# Reshaping a minibinder for N-methyl-L-tryptophan oxidase

The starting design is a helical, 66-residue minibinder set against N-methyl-L-tryptophan oxidase from Actinomycetes.

Target: MSRPRVAVIGTGVIGATTTWQLARRGADVLAFDTYSPGHDRGASAGESRIFRTAYKEGSNYVPLLRRAGQLWRELETTASAELLTMCGGLTIGPADHPDVQAVQQCAEEHDLDHEVLDADLARKRFPQHRIDDDEVMVLDPAAGVLRPEPAVQAALRAAAEAGAKILPYHQITEVAETAQGWRITSAGKDFDVDHVVFAPGPWAHRLEPLRSLPIEVRRITACWFAAHDPAAHRPDRLPIAIRRHREAGFSCFPLLDGVSIKIVPHHLGWPALPDPDELPRSAEPEFARAASAAAQRLLPGVTPHPVRIGTFAEGFTPDEHALLGPLPGHRNATVMTGFSGHGFKLAPVFGEIGADLALRGSTEHDITQLAPHRFARA

Starting binder: DDDDDEEVFLRALTRYFRRGIRRGDYEHFESLLAFYPEDDEEIFERILRIAEEHGGDEILERYFER

Here is the predicted structure of the unmutated complex.
């Protein structure tokens, strides 16, 4: 029998890991490397993403997170790359905060190693964080930091070495269902394939078959602050953190660049960005002042002004879980989008699921919560 | 204490600026340049000085032509 031909539209981390998984199974894979000015700024500015296992978004993610961790290590070996540093992770806030409780409940339900530090012990162990008397830390040792740009490059390199065709500068102008599969039009050429995997990131609504999906694009802004003592802030001394303070909430990353700590302040909101190509190059001065105030209050080892600000676009669904599964109303199509700010860590297992669906029409993973049809009759 | 904060900040900023010049990637600096005239004129002037000292004239020309 001839090899199934599969198109992957998009080569961000989700598309790249899907292309890798398809190629290693011997599929005839065409990956369309689309290009957008806003996308490059967001990806370049990131430099770090969180990996977590004790999961506040729901304990049914734990089997997927365990598999993702294995696949990240396989990719590191295959590509001879350093992608995931398991520096541990902290969830910090009042003991009765729902996210603090959810992480603990998740860890208990799945028998995951964790520690709960009261305020006194937290201050002794992690003096990089200023801790109020009513706060605790939940330490997850099965957490760490991912390197996004190296991860995408490693996945695409591994995919190409396994036989995938990566088509650079191939913006999609049309996608049409055919009797035998799909026709992709790009760079003035038509490509006929048996199955299409849509991994468009925040550009889903640019593709006609995806236009009805319930996705709102939002702008996310990150700030970097210089560290007085870089050695104290490296991954061997400072885990990633999710902070849930009464006056501020942010993600916090250990120093990876020799000089600075990244935070992503979520308490300041993530405004709508209806056109991802209009992603602003800067943040409002009010945002930077508020991020500085949070850093000064909660991170005593950093300077008061950001040395770097970055923006990127992300698609959000109404329930803040991804869309992963067969595309409703179409045959021979898989959609992988709407990651709602927490999809990167799951990219290789989502890629495995995408390959299962494209090649076998089903997966052994439980993706019920992610199914695109969950919104079709709501 | 304020002087120590400022020195650490400017060293980190200089490192990022040199990296950006080598890579042709200055978007985060453009974000900061748009921000600092409103918030702290002294720091803005120091950012300009770093750009001049490290070959960033093209970035400054692009910024001021906006």
């Amino acid at each position: 029998m001839s090899r199934p031909r599969v198109a992957v539209i998009g080569t961000g981390v989700i598309g790249a890991t899907t292309t890798w998984q398809l190629a290693r199974r011997g599929a005839d894979v065409l990956a369309f490397d689309t290009y957008s000015p806003g996308h490059d700024r967001g990806a370049s500015a990131g430099e770090s993403r969180i990996f977590r296992t004790a999961y506040k978004e729901g304990s049914n993610y734990v089997p997927l997170l365990r598999r993702a961790g294995q696949l990240w290590r396989e990719l590191e070996t295959t590509a001879s790359a350093e992608l995931l540093t398991m520096c541990g992770g902290l969830t910090i806030g009042p003991a009765d905060h729902p996210d603090v409780q959810a992480v603990q409940q998740c860890a208990e339900e799945h028998d995951l190693d964790h520690e709960v530090l009261d305020a006194d012990l937290a201050r002794k162990r992690f003096p990089q964080h200023r801790i109020d008397d009513d706060e605790v830390m939940v330490l997850d040792p099965a957490a760490g930091v991912l390197r996004p740009e190296p991860a995408v490059q490693a996945a695409l390199r591994a995919a190409a070495e396994a036989g995938a065709k990566i088509l650079p500068y191939h913006q999609i102008t049309e996608v049409a269902e055919t009797a035998q599969g799909w026709r992709i039009t790009s760079a003035g050429k038509d490509f006929d394939v048996d199955h299409v995997v849509f991994a468009p990131g925040p550009w889903a609504h640019r593709l006609e078959p995806l236009r009805s999906l319930p996705i709102e694009v939002r702008r996310i802004t990150a700030c970097w602050f210089a560290a007085h003592d870089p050695a104290a802030h490296r991954p061997d001394r400072l885990p990633i953190a999710i902070r849930r303070h009464r006056e501020a909430g942010f993600s916090c990353f250990p120093l990876l660049d020799g000089v600075s700590i990244k935070i992503v302040p979520h308490h300041l909101g993530w405004p709508a960005l209806p056109d991802p190509d209009e992603l602003p190059r800067s943040a409002e001065p009010e945002f930077a002042r508020a991020a500085s105030a949070a850093a000064q209050r909660l991170l005593p080892g950093v300077t008061p002004h950001p040395v770097r600000i970055g923006t990127f676009a992300e698609g959000f669904t109404p329930d803040e879980h991804a869309l992963l599964g067969p595309l409703p109303g179409h045959r021979n199509a898989t959609v992988m989008t709407g990651f709602s700010g927490h999809g990167f860590k799951l990219a290789p297992v989502f890629g495995e699921i995408g390959a299962d669906l494209a090649l076998r029409g089903s997966t052994e993973h439980d993706i019920t919560q992610l199914a695109p049809h969950r919104f079709a009759r709501a | 204490d304020d002087d120590d904060d400022e020195e650490v900040f400017l060293r980190a900023l200089t490192r990022y600026f040199r990296r950006g010049i080598r890579r042709g990637d200055y978007e985060h600096f453009e974000s900061l340049l748009a921000f600092y005239p409103e918030d702290d004129e002294e720091i803005f002037e120091r950012i300009l000085r770093i750009a001049e000292e490290h070959g960033g004239d093209e970035i400054l020309e692009r910024y001021f032509e906006r």

Every structure and binding outcome here is predicted rather than measured.

The binder's first helix lays Phe9, Ala12 and Tyr16 across a patch around target Val259 and Val307. Its second helix places His28 against target Arg308, Leu32 against Val307 and Phe35 against Ala288. Each candidate is built from, and compared with, the best design so far, called the reference.

## Candidate 1

Q: Binder Tyr16 hydrogen-bonds to target Asp257 and Ser260, while binder Phe35 touches only target Ala288. What is the expected binding outcome of Y16H with F35Y?

A: Probably much improved binding, so both swaps enter the reference. His16 keeps those hydrogen bonds and reaches target Trp224. Tyr35 packs more widely and hydrogen-bonds to target Ser292 and His305. Its added hydroxyl may help seat the ring, though neither swap is tested alone.

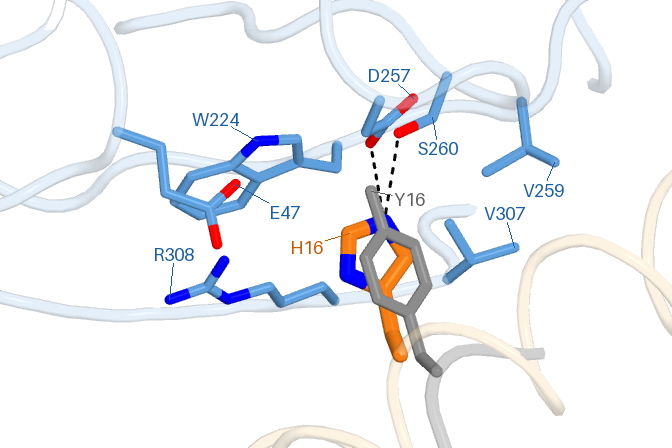
Y16H beside target Trp224, Asp257 and Ser260, with the old side chain gray, the new one orange and target residues blue. The close-ups each come from a single predicted structure, whose polar contacts are dashed; the text follows the consensus of the predictions, so the two can differ.

## Candidate 2

Q: Binder Val8 touches target Ala226. In helix 2, Glu27 forms salt bridges with target Arg41 and Arg219, and Leu32 covers the target strand from Val307 to Ile309. How would you describe the impact of V8I, E27K and L32V on binding?

A: Negative, most likely, so the reference stays. Ile8 meets target His228 and Thr303, Lys27 loses the salt bridges, and Val32 misses target Val307. Reversed charge and shorter reach are both plausible costs.

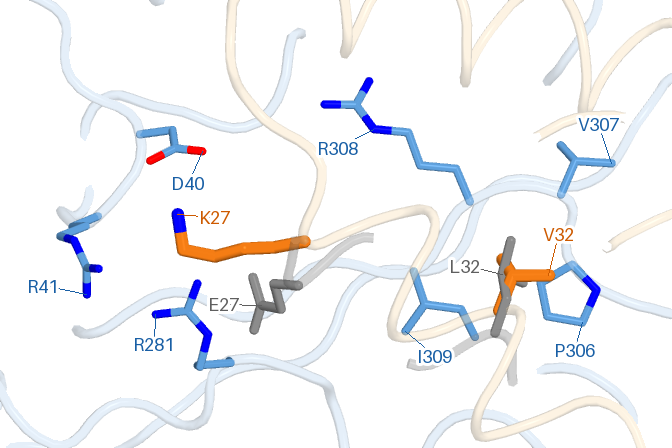
E27K and L32V with target Arg41, Arg281 and Val307.

## Candidate 3

Q: Binder Glu27 pairs with target arginines, while Tyr36, also in helix 2, touches target His305 and hydrogen-bonds to the Pro306 backbone. What do you predict for target engagement after E27R and Y36L?

A: Probably weaker engagement, and neither swap is kept. Arg27 pairs with target Asp40 instead. Leu36 still touches target His305 but has no hydroxyl to offer. The new salt bridge apparently cannot repay these losses.

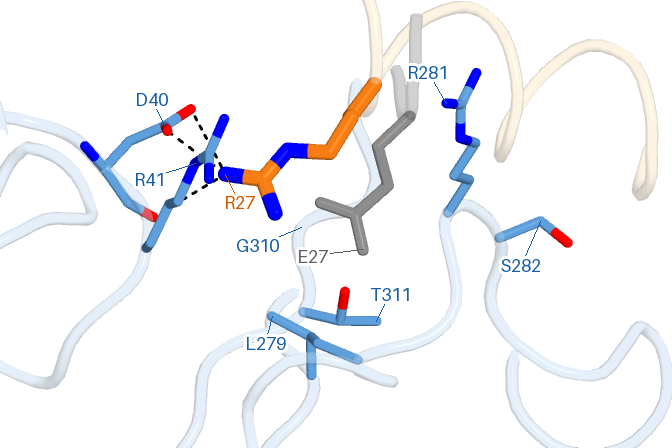
E27R near target Asp40, Arg41 and Thr311.

## Candidate 4

Q: Binder Asp39, in helix 2, makes no consistent target contact in the reference. What binding outcome is expected from D39E?

A: Probably improved binding, and this becomes the reference. Glu39 rests against target Arg289. The extra methylene, the only change here, likely helps the acid reach that positive side chain.

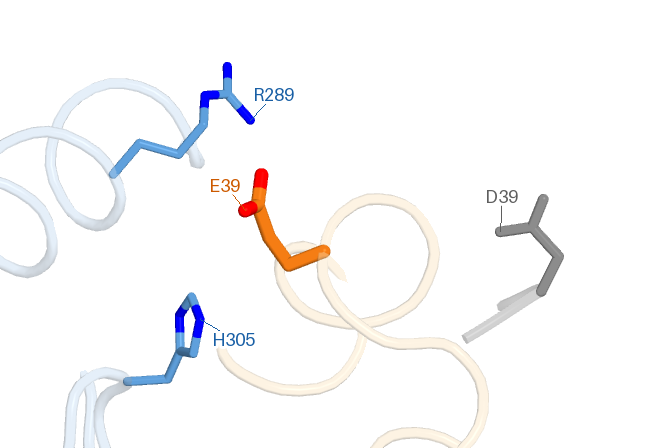
D39E near target Arg289 and His305, with the old binder overlaid on the new pose.

## Candidate 5

Q: Binder Phe9 lies against target Thr303 and Val307. Ser31, in helix 2, touches target Ser282 and Ile309 and hydrogen-bonds to the Ala283 backbone. What impact would F9N and S31D have on binding?

A: Strongly negative, most likely, and both are dropped. No reliable bound arrangement emerges, so new contacts cannot be read. Losing the ring on a hydrophobic patch may hurt, as may placing a charge against target backbone.

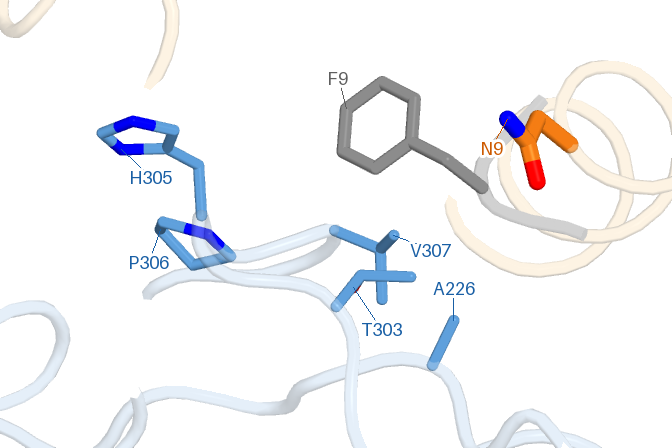
F9N near target Thr303 and Val307, with the variant overlaid on the earlier design's pose.

## Candidate 6

Q: In helix 1, binder Leu13 touches target Val307, and binder Arg15 touches target Val259 and bonds to the Asp257 backbone. Binder Tyr36 contacts target His305 and Pro306. Can you predict the consequence of L13I, R15F and Y36L for engagement?

A: Probably weaker engagement, leaving the reference unchanged. Ile13 keeps its contact and Phe15 lies on target Asp257 and Val259, but Leu36 has no lasting partner. Y36L has now appeared in two setbacks, which suggests the tyrosine matters.

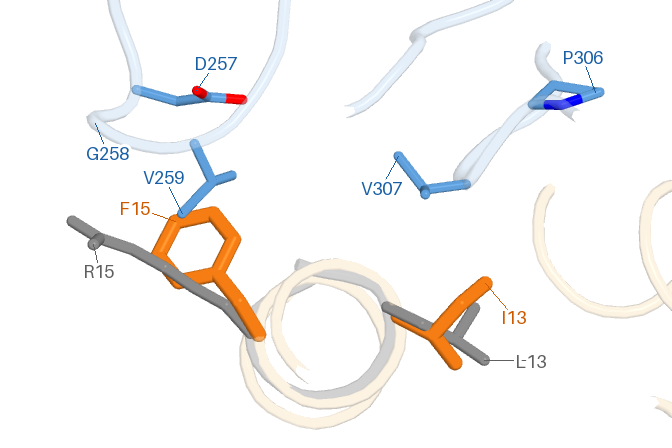
R15F and L13I with target Asp257, Val259 and Val307.

## Candidate 7

Q: Binder Arg19, in helix 1, pairs with target Glu47. Binder Glu27 bonds to target Arg219 and Thr311, and binder Leu32 covers the target's Val307 strand. What is the expected outcome of R19P, E27H and L32I?

A: Probably diminished binding, so none carries forward. Pro19 loses contact, His27 trades the salt bridge for contacts including a hydrogen bond to target Arg41, and Ile32 keeps leucine's partners. Lost charge pairing and proline's tendency to disrupt helices could both contribute.

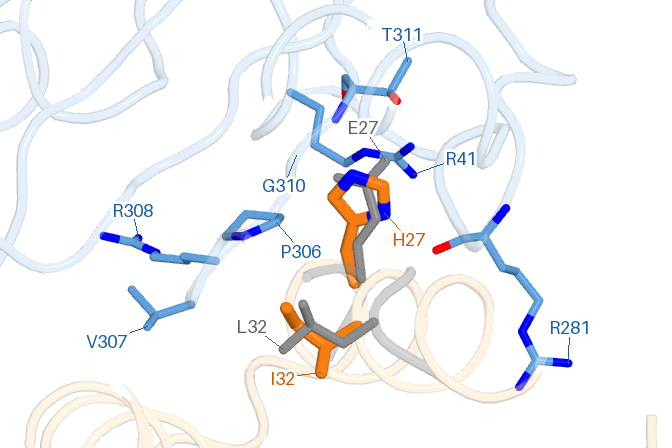
E27H and L32I with target Arg41, Val307 and Thr311.

## Candidate 8

Q: Binder Phe9 rests on target Thr303 and Val307, and binder Tyr36 meets target His305 and Pro306. How would you describe the impact of F9N with Y36H?

A: Strongly negative, most likely, and the reference stands. The binder cannot be placed with confidence. Both candidates containing F9N end this way, pointing to the phenylalanine as a likely anchor, although it is never swapped alone.

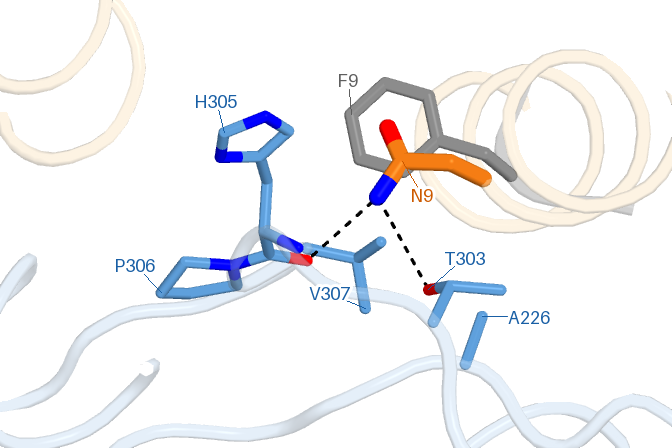
F9N among target Thr303, His305 and Val307.

## Candidate 9

Q: Binder Ala12 nestles among target Ala226, Val259 and Val307, while binder Ser31 bonds to the target's Ala283 backbone. What do you predict for engagement after A12G and S31N?

A: Probably little change, so the reference is retained. Gly12 only grazes the patch, and Asn31 bonds to the target's Ile309 backbone. Binder Val8 gains packing while binder Glu27 lets go of target Thr311. Gains and losses may cancel.

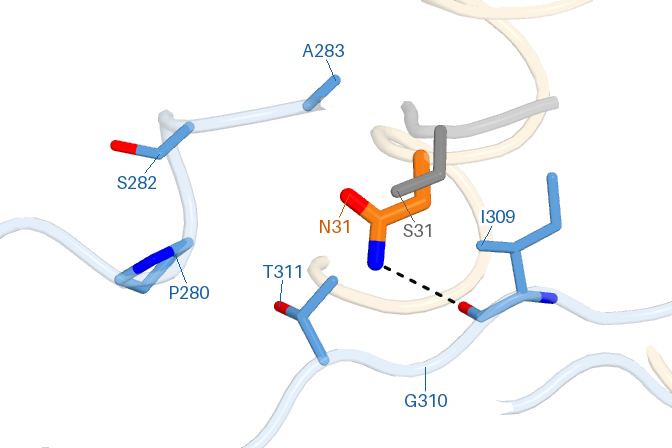
S31N near target Ser282, Ala283 and Ile309.

## Candidate 10

Q: Binder Arg15 and Ser31 bond to target backbone at Asp257 and Ala283 respectively, and binder Arg19 pairs with target Glu47. What binding outcome is expected from R15Y, R19Y and S31G?

A: Probably diminished binding, and all are discarded. Tyr15 lies against target Asp257 and Val259, Tyr19 finds no stable partner, and Gly31 scarcely reaches the surface. The missing salt bridge and hydrogen bonds may be responsible, along with glycine's poor support for a helix.

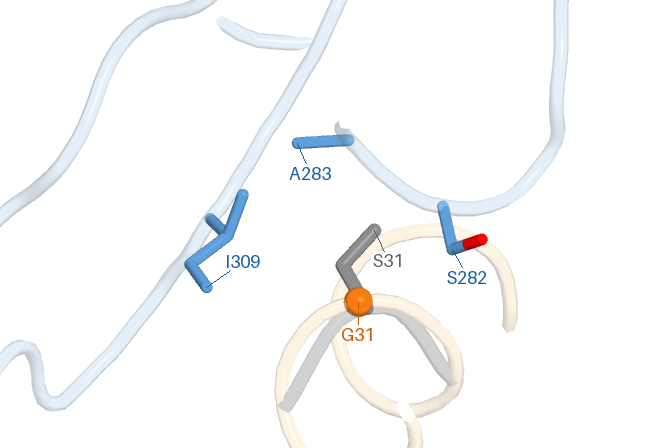
S31G beside target Ser282, Ala283 and Ile309.

## Candidate 11

Q: Binder Val8 only brushes the target, and Glu30, in helix 2, pairs with target Arg281. Binder Tyr35 sits among target Ala288, Arg289, His305, Pro306 and Ile309. What impact would V8I, E30D and Y35H have?

A: Strongly negative, most likely, so the reference holds. Ile8 touches target His228 and Thr303, but the shorter Asp30 loses its salt bridge and His35 retains only target Ala288. The smaller ring may underfill its site, though its share of the decline is unknown.

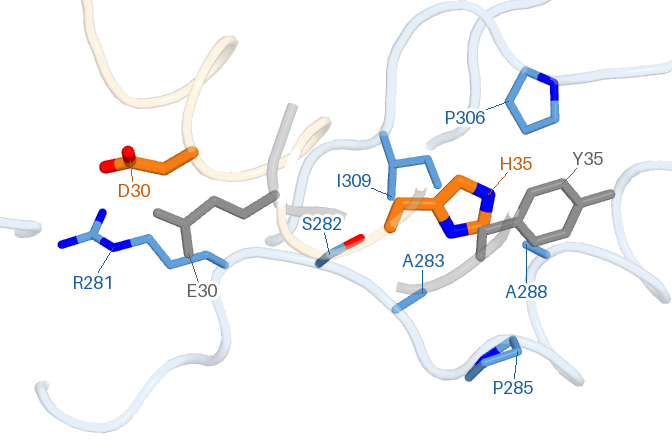
Y35H and E30D with target Arg281, Ala288 and Pro306.

## Candidate 12

Q: Binder Arg15 contacts target Asp257 and Val259, binder His28 leans on target Arg308, and binder Ser31 bonds to the target's Ala283 backbone. Can you predict the consequence of R15F, H28D and S31N?

A: Probably stronger engagement, and all three join the reference. Phe15 covers target Asp257 and Val259, Asp28 forms salt bridges with target Arg41 and Arg308, and Asn31 bonds to target backbone at Ala283 and Ile309. An acid between arginines is an appealing explanation, but the swaps may work together.

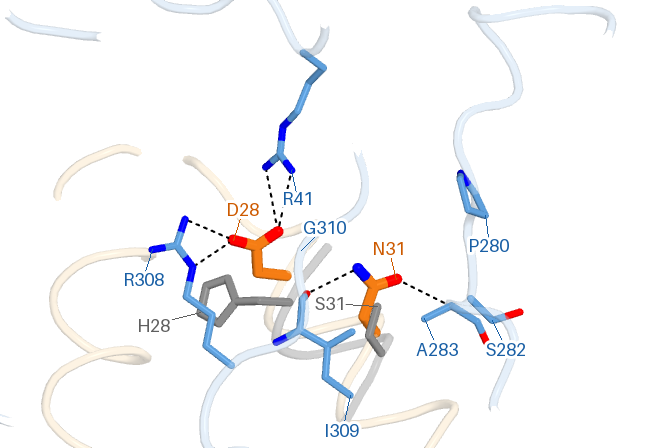
S31N and H28D with target Arg41, Ala283, Arg308 and Ile309.

## Candidate 13

Q: Binder Glu27 now pairs with target Arg41, while binder Glu30 just skims target Arg281. What is the expected binding outcome of E27R with E30N?

A: Probably diminished binding, so neither is adopted. Arg27 pairs with target Asp40 but lies close to target Arg41, and Asn30 makes no lasting contact. Repulsion between the arginines plausibly outweighs the new pairing.

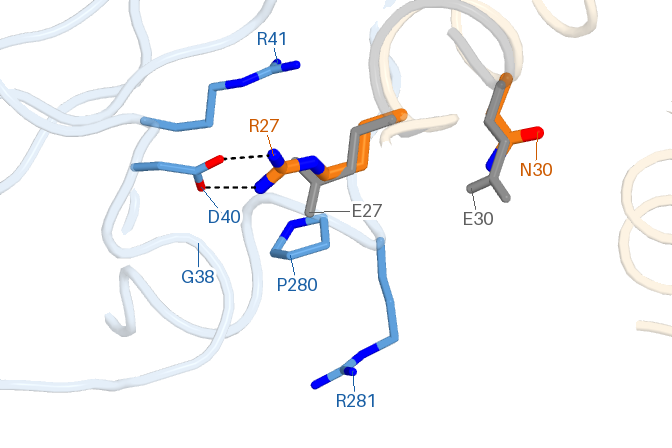
E27R and E30N near target Asp40, Arg41 and Arg281.

## What this target wants

The best design is candidate 12, predicted to bind far better than the start. It carries R15F, Y16H, H28D, S31N, F35Y and D39E.

Final binder: DDDDDEEVFLRALTFHFRRGIRRGDYEDFENLLAYYPEEDEEIFERILRIAEEHGGDEILERYFER

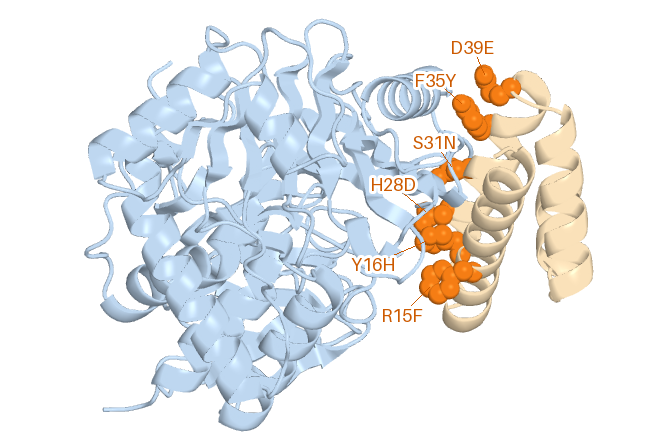
The final complex, with the target pale blue, the binder pale orange and side chains that differ from the start as orange spheres.

The predictions favor hydrophobic cover over target Val307, supplied by binder Phe9, Ala12, Leu13 and Leu32. They also favor tyrosines at binder positions 35 and 36, the first packing broadly and the second bonding to the target's Pro306 backbone.

Around that core, they favor complementary charges: binder Glu27 and Asp28 facing target Arg41, Asp28 also facing target Arg308, binder Glu39 reaching target Arg289, and binder Arg19 meeting target Glu47. Hydrogen-bonding side chains suit binder positions 16 and 31.

Most swaps come in groups, so individual warnings remain inferences. Still, the predictions argue against a small polar residue at binder position 9, a positive charge at 27, removing the arginine at 19, and shrinking the tyrosine at 35 or 36.